The surface covered by this binder was a long, mostly helical face of a bacterial ESAT-6-like protein, where nonpolar side chains lay among polar and charged ones. The binder was an 89-residue minibinder that met this face with two helices. All structures and effects described here were computed from a model, so they are plausible predictions that no measurement has confirmed.

Target sequence: MASNTVQVNYDEMTTIIKSMKSEQSEILQLTRQTKSKVDALHNNQWIGDAANKFDNEMAQRILPGMNRVASALGSAADCAQKIVNTIRDADEGTKSFFSNLG

Starting binder: DDLEELIEEAKEIAKEALERRKEDKKELREKAEKVIEKAEKGPDPSEALDAKPDLIELPEEIAQNIKKDFKAIEKAKEKLEKYIKKAKA

Each candidate was made from the best design so far, the incumbent, and compared with it. Changes always refer to the binder, and target residues are identified as such.

The first candidate, L28K+I66F, ranked far worse than the start. Binder L28 had rested against target L30 and M66, and binder I66 against target V69 and A72. The candidate could not be placed reliably, so its contacts were unknown. A charge among nonpolar side chains or a bulky ring in a tight space could each have been responsible.

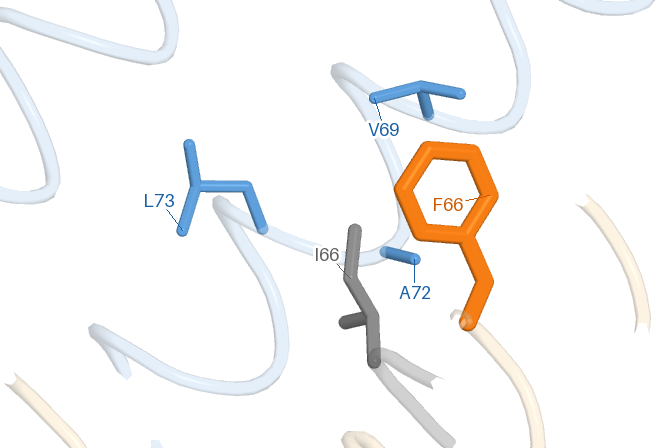
I66F laid onto the incumbent's pose near target V69, A72 and L73, with the old side chain gray, the new one orange and target residues blue. In every panel, a dashed line is a polar contact in that particular model; the text follows the consensus of the predictions, so the two can differ.

With E60Q+I84T, predicted binding was reduced. Neutral glutamine gave up the salt bridge from binder E60 to target R68, while threonine at 84 still met target A90, though with less nonpolar surface to offer. Either loss might have outweighed the contacts gained elsewhere on the second helix.

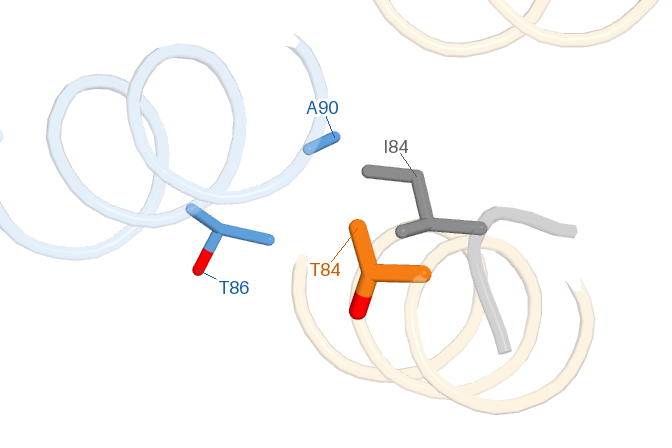
I84T beside target T86 and A90.

R29Y+F70S left predicted binding essentially unchanged. The tyrosine kept the contact with target L30 and added a hydrogen bond to the backbone of target E26. The small serine retained target A76 but let go of S75 and C79. A gain may have offset a loss, or neither mattered much, and the start remained the incumbent.

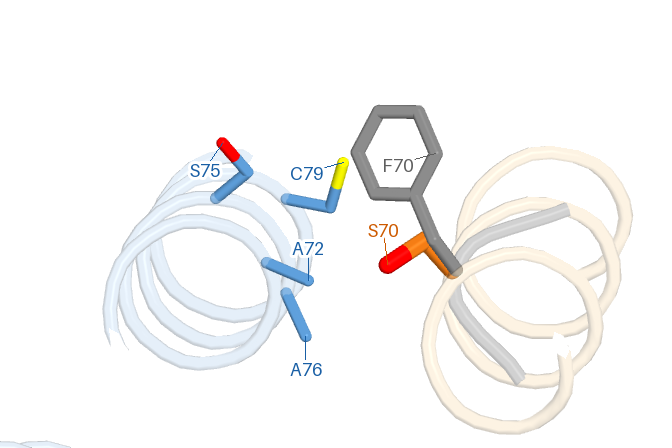
F70S with target A72, S75, A76 and C79.

The candidate L55F+I62L+I66L ranked worse. Binder F55 still lay against target I62, and binder L66 against target V69 and A72, but leucine at 62 only grazed target V69, where isoleucine had packed. All three positions stayed hydrophobic, which suggested that shape mattered too: leucine and isoleucine have the same atoms but branch at different carbons.

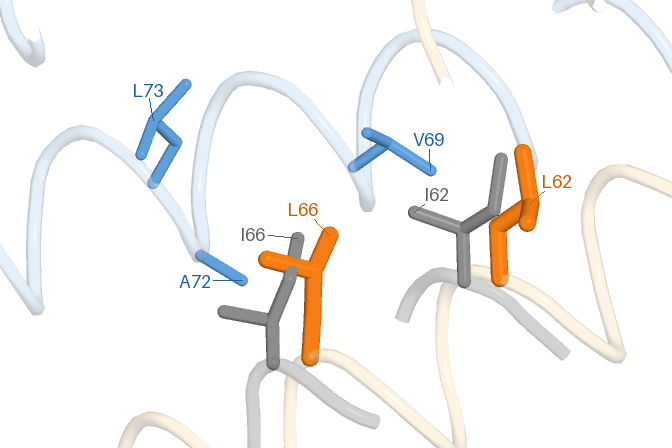
I66L and I62L facing target V69, A72 and L73.

For L18H+I62Y+K77E, predicted affinity fell sharply. Binder L18 had nestled among target I16, S19 and M20, whereas histidine offered only a hydrogen bond to S19. The tyrosine kept target V69, and the glutamate kept target K82 and I83 but lost C79. The lost nonpolar packing at 18 was a likely cause, although the three changes were not separated.

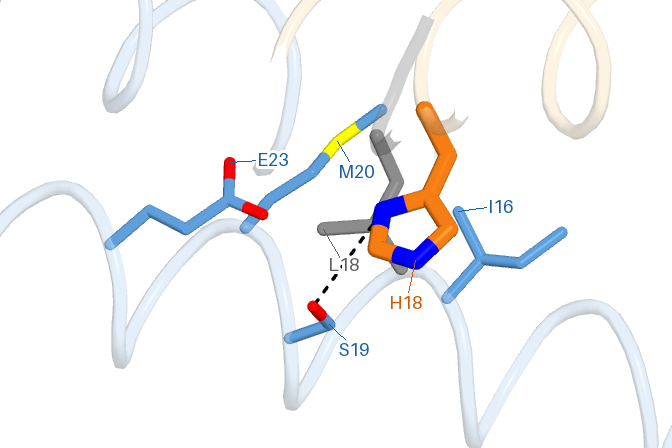
L18H among target I16, S19, M20 and E23.

K11T+A39W was predicted to be harmful. Threonine preserved the hydrogen bond to target N9 but could not replace the lysine's salt bridge with target E12, which paired with binder K15 instead. Tryptophan at 39 kept target F54 and traded W46 for V38 and L41. The penalty could have come from the altered charge pairing or from fitting a large ring into an alanine's place.

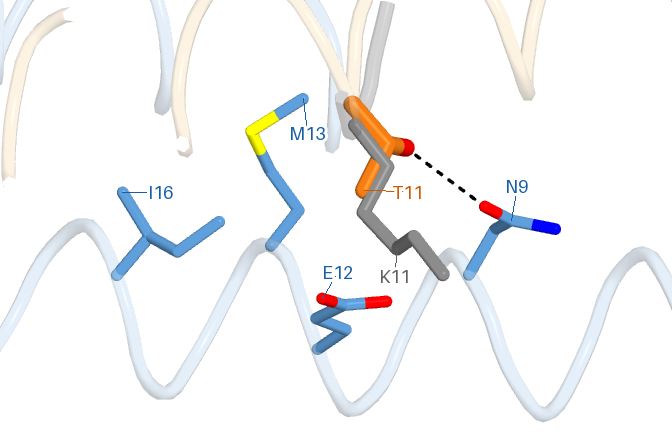
K11T near target N9, E12, M13 and I16.

K11N+K22Y+K25D was expected to reduce affinity greatly, and the model found no dependable bound arrangement. In the incumbent, binder K11 formed a salt bridge with target E12, binder K22 touched target E23, and binder K25 paired with target E23 and E26. Removing these lysines and setting an aspartate opposite the glutamates probably turned attraction into repulsion.

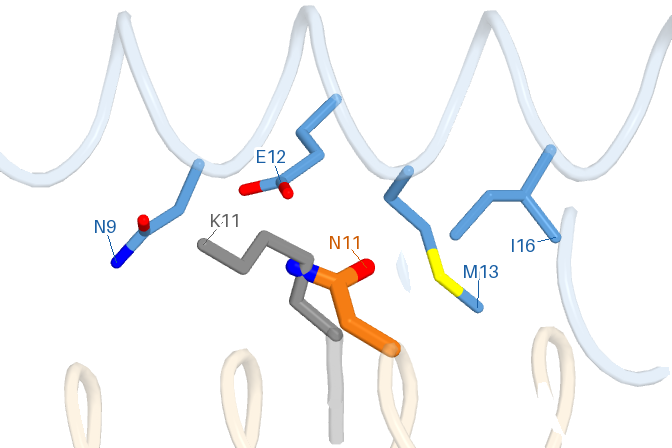
K11N with target N9, E12, M13 and I16.

L28R+P45A ranked far worse, and its position on the target was too uncertain to read contacts from. Binder P45 had fitted against target W46, A50, A51 and F54, a patch that alanine would cover less fully. Arginine at 28, like lysine earlier, brought a charge to a position facing target L30 and M66. Both results suggested that 28 should stay nonpolar, though neither change was tested alone.

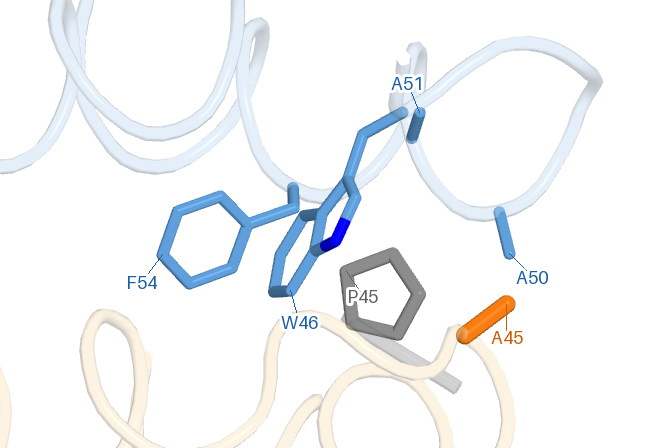
P45A laid onto the incumbent's pose beside target W46, A50, A51 and F54.

E4T+I66M was predicted to be harmless, but offered no advantage and was not kept. Threonine lost the hydrogen bond to target S3 and the packing on V6. Methionine held target V69 and A72 and also reached L73, so binder position 66 appeared to accept a flexible nonpolar chain.

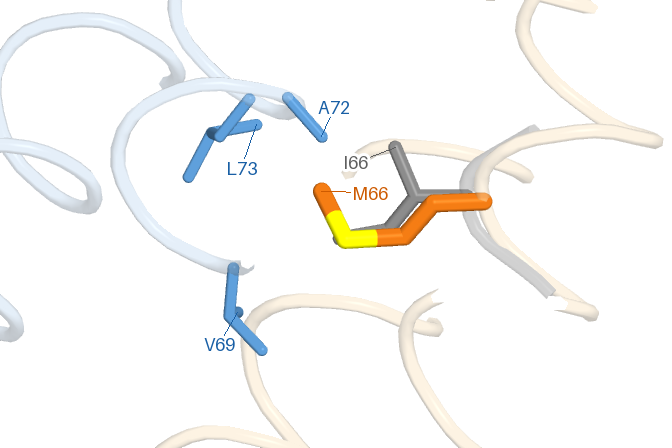
I66M against target V69, A72 and L73.

Predicted affinity under E4I+P45L fell. Isoleucine at 4 touched target T5 in place of S3 and V6, and leucine at 45 kept target W46, A50 and A51 but lost F54. Since the previous candidate had shed the contacts of binder E4 at no net cost, the loss of proline was the likelier, though unproven, explanation. Its compact ring often suits the start of a helix.

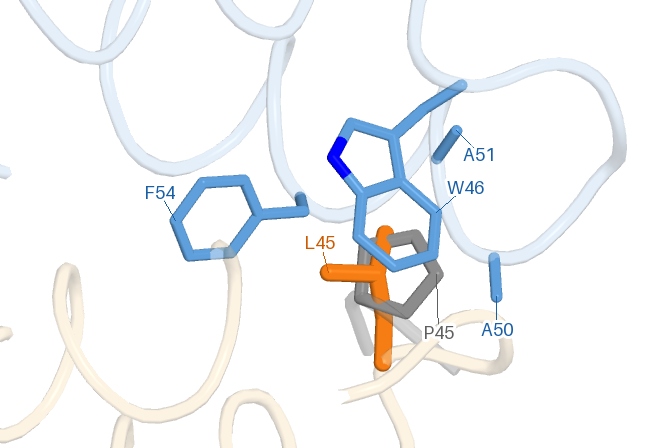
P45L next to target W46, A50, A51 and F54.

With I36Y+L80T, predicted binding was greatly reduced. The tyrosine kept target K37 but exchanged T34 for L41, while nearby binder A39 and E40 lost target F54 and L41, respectively. Threonine at 80 met target I87, where leucine had only brushed target I83. The larger ring may have disturbed its neighbours' packing, or threonine may have weakened the second helix.

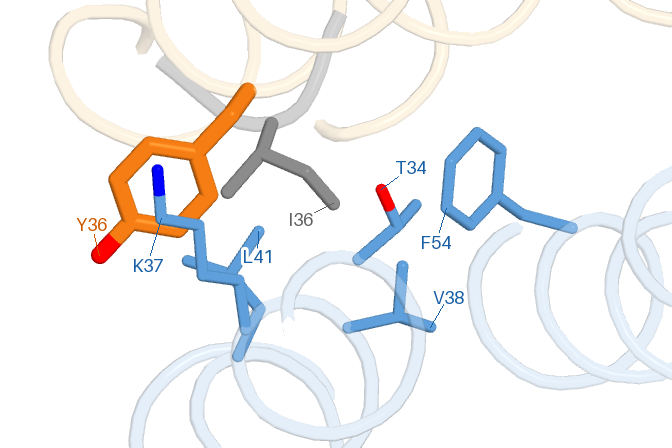
I36Y among target T34, K37, V38, L41 and F54.

E8K+I73L ranked better and became the incumbent. Lysine at 8 gave up a hydrogen bond to target N9, and position 73 shifted from target C79 and A80 to A76. Other contacts were lost too, so the contacts did not explain the gain. Leucine's greater preference for helices, or a more positive binder near target E12, might have contributed.

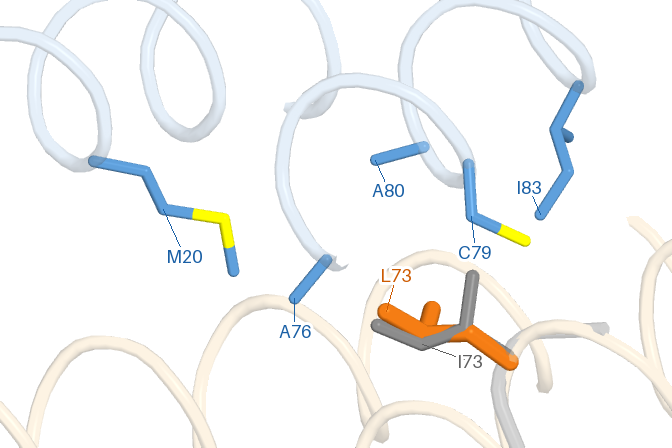
I73L with target M20, A76, C79, A80 and I83.

On that background, I7V+P59I+F70K was expected to enhance affinity, and all three changes were carried forward. Valine kept target V6 and I87 while losing N9. Isoleucine at 59 added target I62 to G65 and M66, and lysine at 70 hydrogen-bonded to target S75 and lay along A76. Replacing a mid-helix proline restores a backbone hydrogen bond donor and may have steadied the second helix, but the credit belonged to the set.

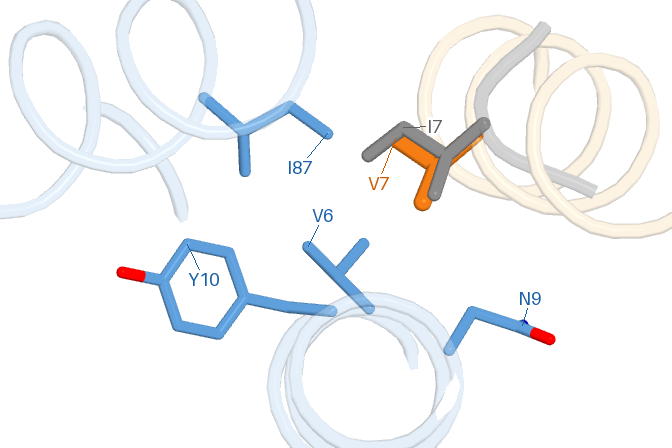
I7V near target V6, N9, Y10 and I87.

K25R+K88R ranked about level with the new incumbent and was not adopted. Arginine at 25 still lay against target E23, E26 and I27, with a salt bridge to E23 alone. Arginine at 88 lost the packing on target F97. Keeping a long, positive side chain at 25 was apparently enough.

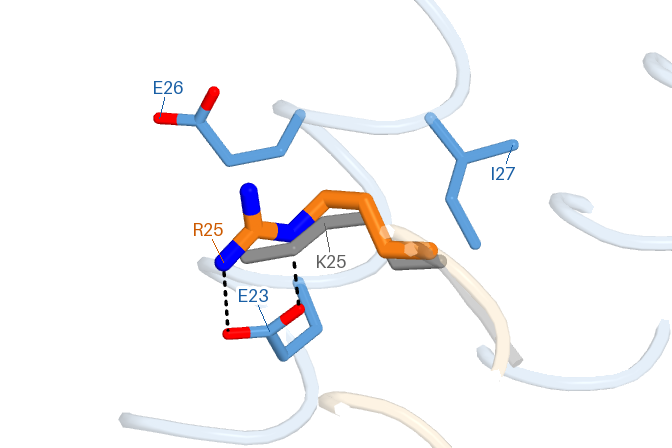
K25R facing target E23, E26 and I27.

After K25R+D44P+K52R, predicted binding was about unchanged, and the incumbent stayed. Binder R25 behaved as before, and loop position 44 hardly reached target A50 with either side chain. Arginine at 52 preserved the salt bridge to target E57, lost target I62, and sat near the like charge of target K53 instead of R61. The charge pairing was largely conserved, which may explain the tie.

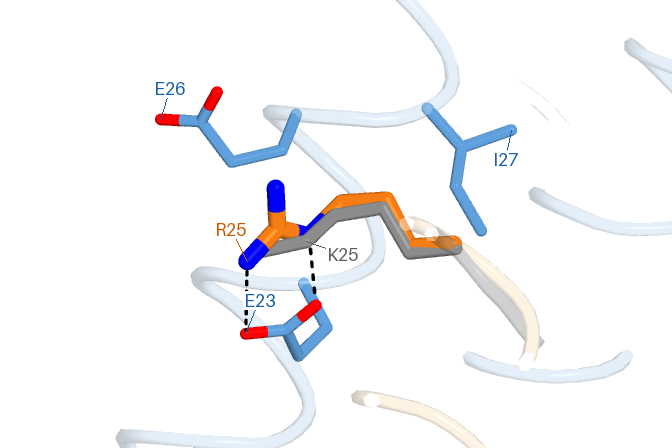
K25R alongside target E23, E26 and I27.

V7F+I62T was predicted to be neutral and was not retained. Phenylalanine left target V6 and spread across N9, Y10, M13, I83 and I87, while threonine, branched like isoleucine, maintained the contact with target V69. A broader footprint thus brought no net benefit, perhaps because the more polar residue at 62 cancelled it.

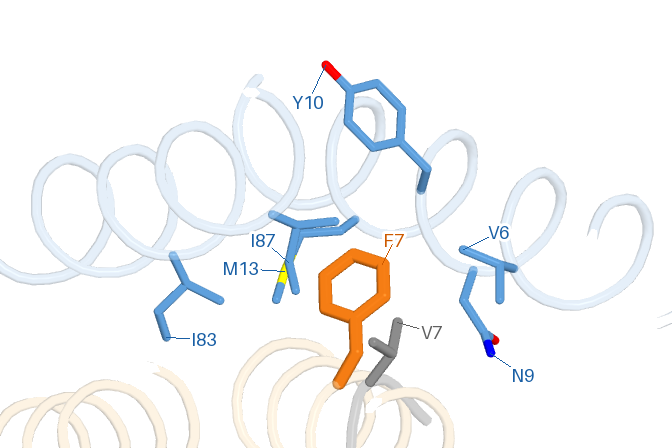
V7F among target V6, N9, Y10, M13, I83 and I87.

With K25S+L28W, predicted affinity fell steeply. Serine made a hydrogen bond to target E23 in place of the salt bridges to E23 and E26 and the packing on I27. Tryptophan still met target L30 and M66, but its bulk may have pushed the helices apart. Lost charge pairing and crowding were both plausible causes.

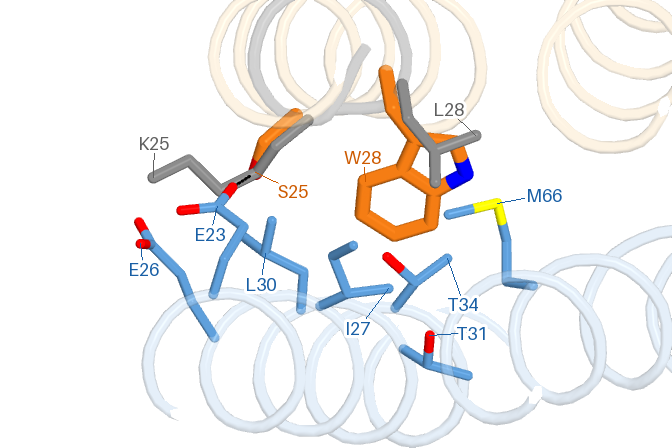
K25S and L28W opposite target E23, E26, I27, L30 and M66.

The best design overall combined E8K+I73L with I7V+P59I+F70K. It ranked far better than the start, and its interface was modelled with confidence.

Final binder: DDLEELVKEAKEIAKEALERRKEDKKELREKAEKVIEKAEKGPDPSEALDAKPDLIELIEEIAQNIKKDKKALEKAKEKLEKYIKKAKA

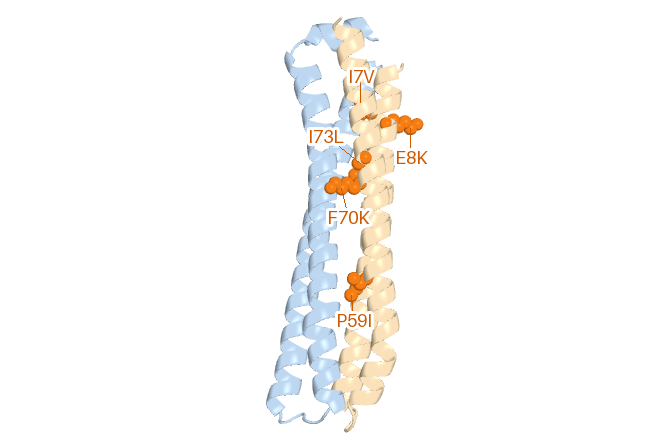
The final complex, with the target pale blue, the binder pale orange and the side chains that differ from the start as orange spheres.

Taken together, the predictions favored two helices with well-fitted nonpolar side chains along their length. On the first, binder L18 covered target I16 and M20, binder L28 met target L30 and M66, and binder I36 and A39 lay against target T34 and F54, respectively. On the second, binder P45 sat by target W46, binder L55, I59, I62 and I66 followed the target from I62 to L73, and binder L73 met target C79 and I83. Proline was present at the start of that helix in the best design, but no longer in its middle.

The predictions also favored positive side chains opposite the target's glutamates: lysine at binder 11 for target E12, and lysine or arginine at binder 25 and 52 for target E23 and E57. Binder positions 7 and 70 appeared to accept varied side chains. Because changes always came in groups, the warnings for single positions remained inferences. The modelled results argued against a charge at binder 28, large rings at 28, 36 or 39, a polar residue at 18, replacement of P45, and short neutral or acidic residues in place of the lysines at 11 and 25.